A phenylalanine at the start of a short helix lies at the center of this site on the holo-[acyl-carrier-protein] synthase of Leptospira, with a loop and several glutamates around it. An 82-residue minibinder covers the site mainly with its third and fourth helices. All structures and binding outcomes here are computed from modeled interfaces, and none is measured.

Target sequence: MTSELDREISEVCQPVFPGISVGVDLVFIPEFKDALAEPGTVFFKETFTDWERAKADTKPVLQRATYYAGRYAAKEALIKALDGPRLHLDAVFQPNYIEIEVRNDNYGRPYFRFYGTLSDYMEKVKSSCIRISITHAGDYAFSEVLLAL

Starting binder sequence: GESERERLLRMTKEELFELLKRGAREAKDMSDFFRFVINAARGPSVRLAFAWHKLERARRRGEITMEEFIENLAEAIYRKRQ

In silico complex, binder last:
Amino acid sequence: MTSELDREISEVCQPVFPGISVGVDLVFIPEFKDALAEPGTVFFKETFTDWERAKADTKPVLQRATYYAGRYAAKEALIKALDGPRLHLDAVFQPNYIEIEVRNDNYGRPYFRFYGTLSDYMEKVKSSCIRISITHAGDYAFSEVLLAL
Amino acid sequence: GESERERLLRMTKEELFELLKRGAREAKDMSDFFRFVINAARGPSVRLAFAWHKLERARRRGEITMEEFIENLAEAIYRKRQ
Repeated sequence: MTSELDREISEVCQPVFPGISVGVDLVFIPEFKDALAEPGTVFFKETFTDWERAKADTKPVLQRATYYAGRYAAKEALIKALDGPRLHLDAVFQPNYIEIEVRNDNYGRPYFRFYGTLSDYMEKVKSSCIRISITHAGDYAFSEVLLAL
Repeated sequence: GESERERLLRMTKEELFELLKRGAREAKDMSDFFRFVINAARGPSVRLAFAWHKLERARRRGEITMEEFIENLAEAIYRKRQ
């Protein structure tokens, strides 16, 4: 492996520290199909950022439920991963969902943006590496988040 | 004292219902109440979020009252814990 490739790997992810936390979540896509058929509750605007909802509107109608399900699974997986290292503390960590935004890079790979008090929290904990994977098969969307603290 | 996490986990269904009723009275709007309920659930729950959506739709249609809406949310939180 060349030194340049080694440096690139190091820049993407730091070595593991005292703990690795994992969060996973599985979402039944037809439930999002049902919710999209009758929108108008606060669920969508409180769960997905304006950017995420605008992005969904650019997608073919048949792909929107899968898109939302994957984003939702990713946010739940992240919250679980963030809560794992905190089990010794008084309070469960529960950020607002709209403080978490799932975007894709130029290669379609998902990554998080953070806002509000969650952004301040993530800066404070100085996580060295956050990895996310989103997939779907059949009626389910699945997301996994790895967090190195 | 008892941590907030420990107190919430030991609450009965009736105690959760009373907590959520207070949250609803104090909330500025439905978005504020949504965030209160998610926080009271103390942890991720796709089931609770979909329960909220279905219950809010039912309330808006007049199929259930506001009190029934809150009671069903408290039930969903209670079941999530065991």

Every replacement is in the binder, and each round is compared with the working design, the best so far.

Round 1 tests E56->Q in helix 4, where the glutamate rests against target T41 and hydrogen bonds to the backbone of target V42. According to the structural model, the replacement sharply decreases binding and is dropped. The variant cannot be placed reliably. Glutamine is similar in size, so the negative charge may be what suits the start of this target helix.

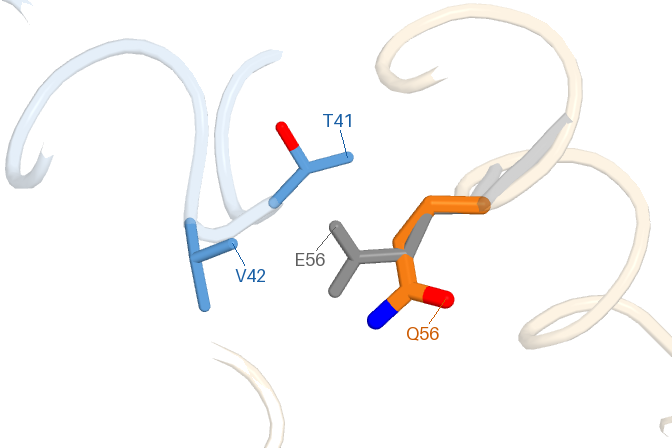
E56->Q on the earlier pose near target T41 and V42, with the old side chain gray, the new one orange and target residues blue. These views use one predicted model apiece and draw its polar contacts as dashes; a bond that most other predictions lack is treated as absent in the text.

Round 2 combines E56->A + R60->L, changing the same glutamate and a helix 4 arginine that bonds to the backbone of target G40. The variant shows greatly reduced predicted binding and is discarded. Its placement is again uncertain. Neither new side chain can hydrogen bond, but their effects cannot be separated.

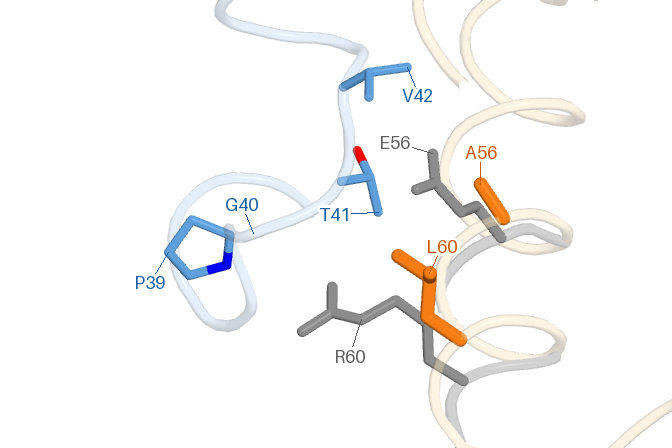
E56->A + R60->L on the earlier pose, beside target P39, G40, T41 and V42.

Round 3 makes R57->N in helix 4, where arginine forms a salt bridge with target E38. Here the replacement raises predicted binding and enters the working design. N57 bonds to the E38 backbone, while binder H53 gains contact with target P39 and a bond to the backbone of target A35. Binder E56 loses its backbone bond. The shorter side chain probably lets the helix fit the target loop more closely.

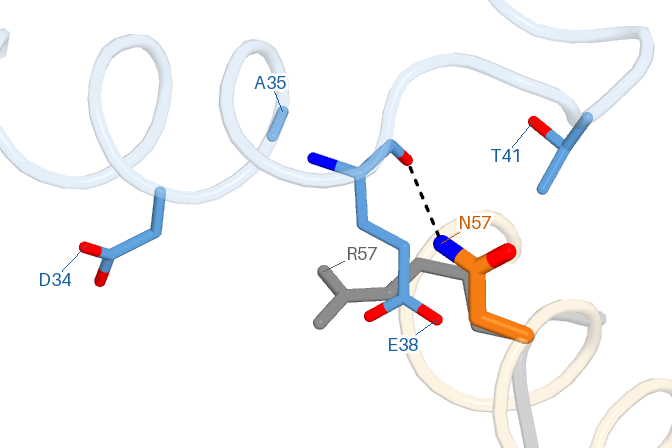
R57->N with target D34, A35, E38 and T41.

Round 4 repeats E56->Q, with the glutamate now touching only target T41. It appears in the model to impair binding severely and is rejected. No dependable pose emerges, which suggests that the glutamate contributes more than its earlier hydrogen bond.

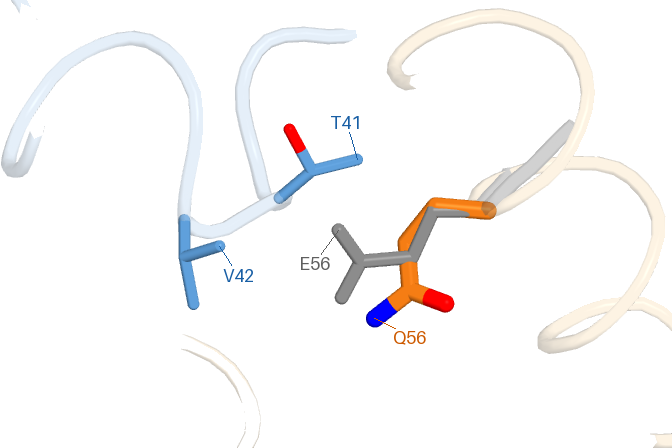
E56->Q on the earlier pose, next to target T41 and V42.

Round 5 introduces S3->G + E4->R + S31->T. Near the binder's N-terminus, S3 touches target D90 and E4 touches target V92, while S31 in helix 3 bonds to target E46. For this set, the model expects binding to fall steeply, so it is not kept. Without a trustworthy pose, no contact or single replacement explains the loss.

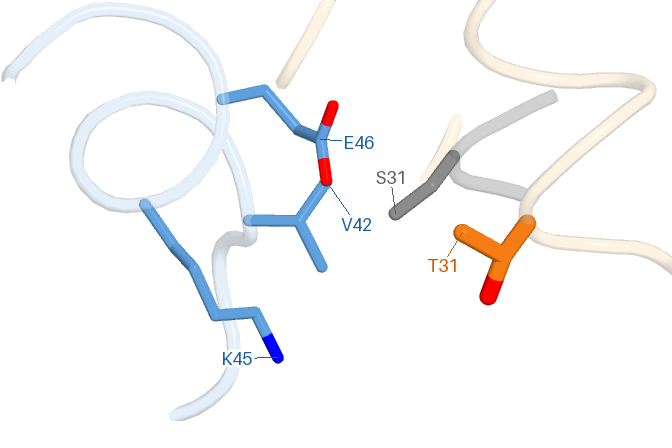
S31->T with target V42, K45 and E46.

Round 6 pairs A49->P + F50->L at the start of helix 4. The alanine touches target F43, and the phenylalanine lies against target E31 and F32. According to the structural model, the pair increases binding and is carried forward. P49 reaches target F43, Y72 and Y97. L50 keeps the old contacts, adds F43 and bonds to Y72 through its backbone. Proline is well tolerated in a helix's first turn, and together these compact nonpolar residues seem to fit the aromatic patch better.

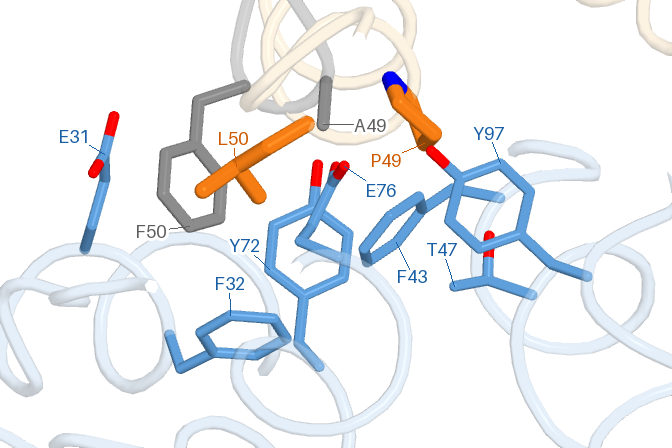
A49->P + F50->L among target E31, F32, F43, T47, Y72, E76 and Y97.

Round 7 tries E56->N + N57->T, at the positions touching target T41 and E38. The variant shows much weaker predicted binding and is set aside. Neither new residue holds a stable contact, and binder H53 loses its bonds to the target backbone. The helix has probably loosened from the loop, though either replacement could be responsible.

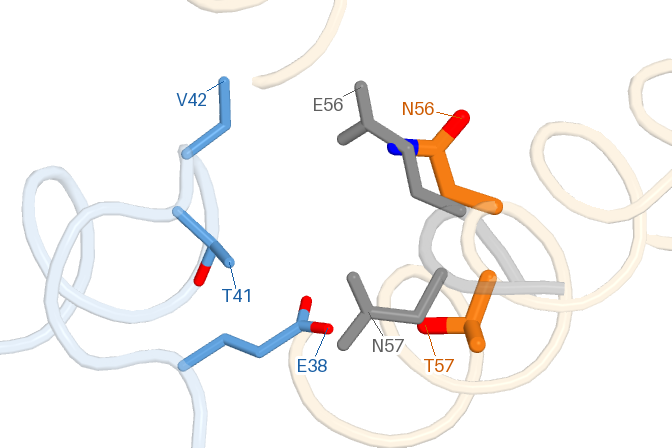
E56->N + N57->T near target E38, T41 and V42.

Round 8 combines R35->H + W52->T + R60->N. R35 in helix 3 forms a salt bridge with target E46, while W52 and R60 in helix 4 cover target V42 and G40. Here the combination greatly lowers predicted binding and is dropped. H35 still hydrogen bonds to E46, but T52 and N60 lose touch with the target. Shorter reach and the lost charge pair are plausible causes.

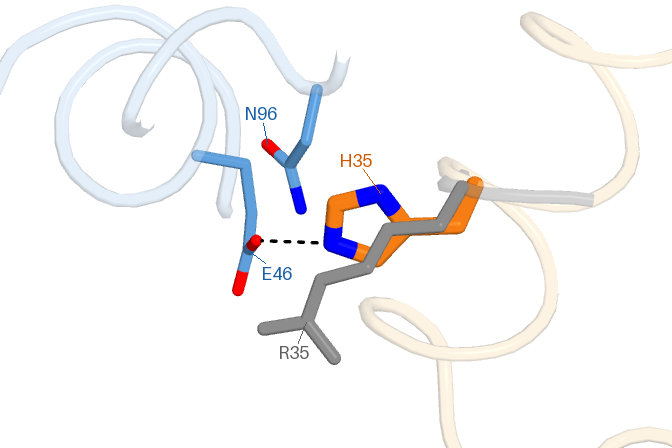
R35->H with target E46 and N96.

Round 9 tests H53->L in helix 4. The histidine bonds to target T41 and the backbones of A35 and E38, and also touches P39 and F43. The replacement appears in the model to impair binding heavily and is not retained. Leucine still contacts A35, T41 and F43 but makes no hydrogen bonds, and binder N57 loses its backbone bond. This pocket likely needs polar atoms as well as bulk.

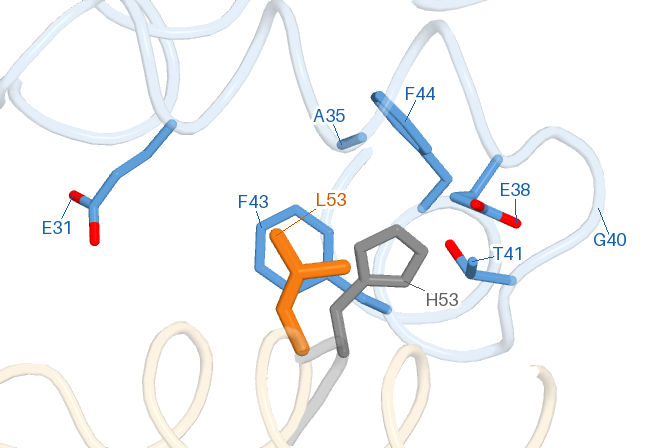
H53->L amid target E31, A35, E38, G40, T41, F43 and F44.

Round 10 makes R5->K + P49->A + R60->K. R5 in helix 1 pairs with target D83, P49 sits on the aromatic patch, and R60 bonds to target G40. For this set, the model expects binding to fall substantially, and the working design stands. The binder shifts, K5 only grazes target V92, and A49 touches F43 alone, although K60 keeps the backbone bond. Thinner aromatic packing and the lost salt bridge may both contribute.

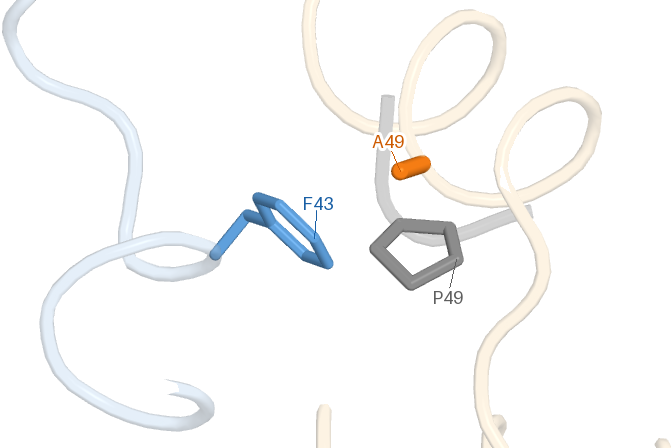
P49->A beside target F43, with the old binder laid onto the new pose.

Round 11 introduces E4->L + P44->L + R47->S. E4 has no lasting target contact, and P44 at the end of helix 3 touches target D83. R47, in the following loop, bonds to the backbone of target L26 and, through its own backbone, to target E76. According to the structural model, the set increases binding and is adopted. The binder shifts, S47 bonds to target Y72 and E76, and binder R42 gains a salt bridge with E76 and contact with target I79. Neither leucine makes a stable contact. The small serine may permit this seating, but it is not tested alone.

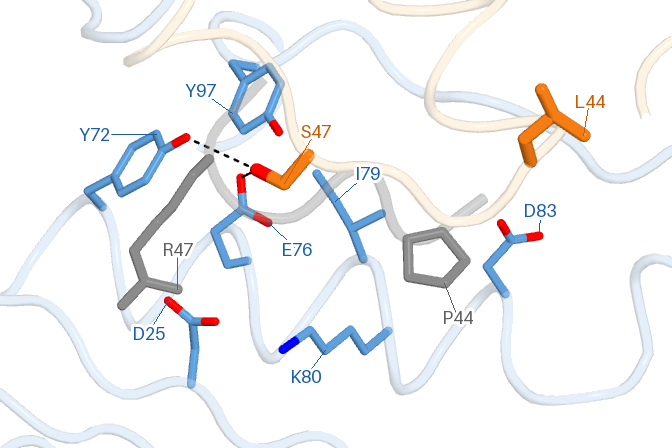
P44->L + R47->S near target D25, Y72, E76, I79, K80, D83 and Y97.

Round 12 returns to H53->L, with the histidine now also touching target F44. The variant shows far lower predicted binding and is rejected. Leucine touches only target A35 and F43, and binder N57 again loses its backbone bond. The histidine's hydrogen bonds seem to matter in this pose too.

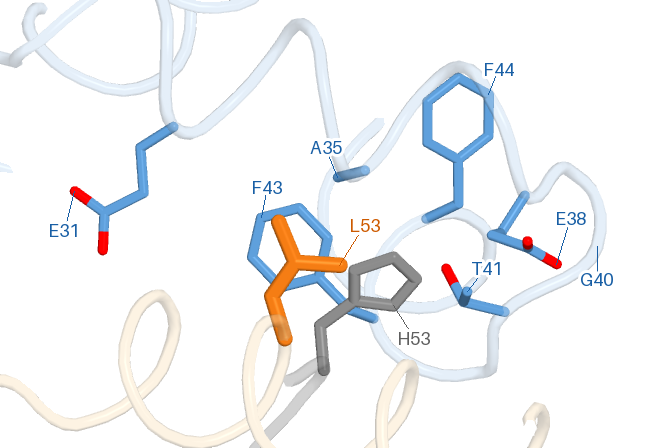
H53->L with target E31, A35, E38, G40, T41, F43 and F44.

Round 13 combines D32->E + N39->A + N57->R. In helix 3, D32 has no regular target partner and N39 touches target Q94, while N57 bonds to the target E38 backbone. Here the set sharply lowers predicted binding and is discarded. E32 remains unengaged, A39 still touches Q94, and R57 trades the E38 backbone bond for a salt bridge and backbone bond with target D34. These contacts do not explain so large a loss.

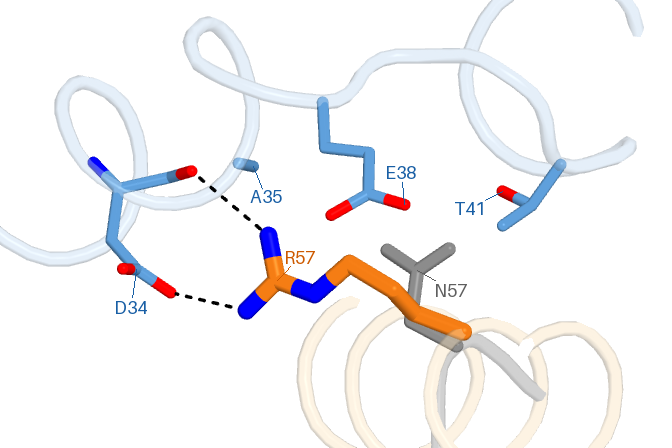
N57->R beside target D34, A35, E38 and T41.

Round 14 tests R42->Y in helix 3, where arginine pairs with target E76 and lies against target I79. It appears in the model to impair binding and is not kept. Tyrosine merely brushes target V92 and Q94. The lost charge pairing and packing are the likely cause.

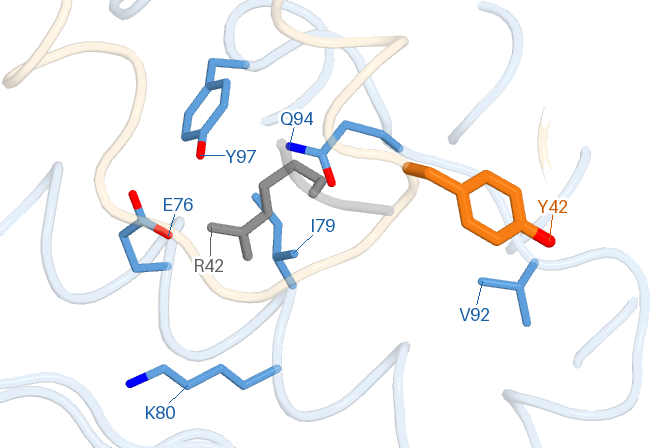
R42->Y with target E76, I79, K80, V92, Q94 and Y97.

Round 15 makes N57->R alone, removing the amide that bonds to the target E38 backbone. For this replacement, the model expects binding to fall, so asparagine stays. Arginine forms a salt bridge with E38 and bonds to the backbone of target D34. As in round 3, close backbone pairing seems worth more here than an exposed charge pair.

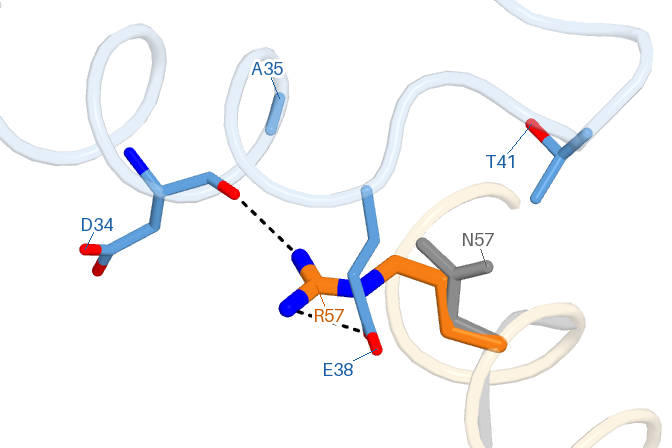
N57->R near target D34, A35, E38 and T41.

Round 16 joins S45->G + H53->L + N57->R. Loop residue S45 has no persistent target contact, whereas H53 and N57 both bond to the target backbone around E38. The variant shows reduced predicted binding and is dropped. G45 stays unengaged, L53 makes only packing contacts, and R57 forms a salt bridge with E38. The missing backbone bonds probably account for the loss, but the contacts do not clearly show why it is milder than with H53->L alone.

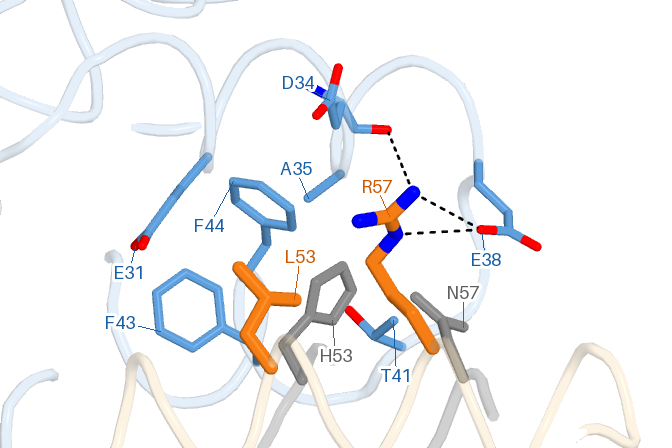
H53->L + N57->R among target E31, D34, A35, E38, T41, F43 and F44.

The best design overall comes from round 11 and carries E4->L + P44->L + R47->S + A49->P + F50->L + R57->N. Its interface is modeled with confidence, and it is predicted to bind far better than the starting binder.

Final binder sequence: GESLRERLLRMTKEELFELLKRGAREAKDMSDFFRFVINAARGLSVSLPLAWHKLENARRRGEITMEEFIENLAEAIYRKRQ

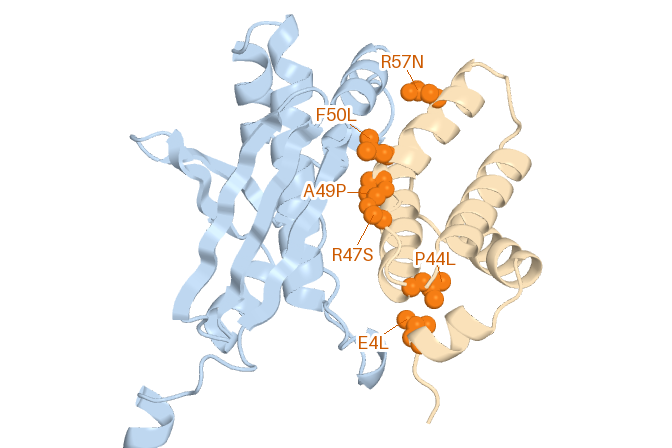
The final complex, with the target pale blue, the binder pale orange and side chains that differ from the start as orange spheres.

The predictions favor a binder that grips the target's A35 to T41 stretch through close polar contacts: histidine at position 53, asparagine at 57 and glutamate at 56. They also favor arginine at 42 opposite target E76. Compact nonpolar P49 and L50 suit the aromatic patch of target F32, F43, Y72 and Y97, and a small hydroxyl at 47 suits Y72 and E76, although these gains come from combined replacements. Binder S31 and R35 at target E46, W52 on V42 and R60 at G40 complete the main contacts, but none is tested singly. The predictions argue against removing the charge at 56, placing leucine at 53 or tyrosine at 42, and trading the backbone bond at 57 for arginine's salt bridge.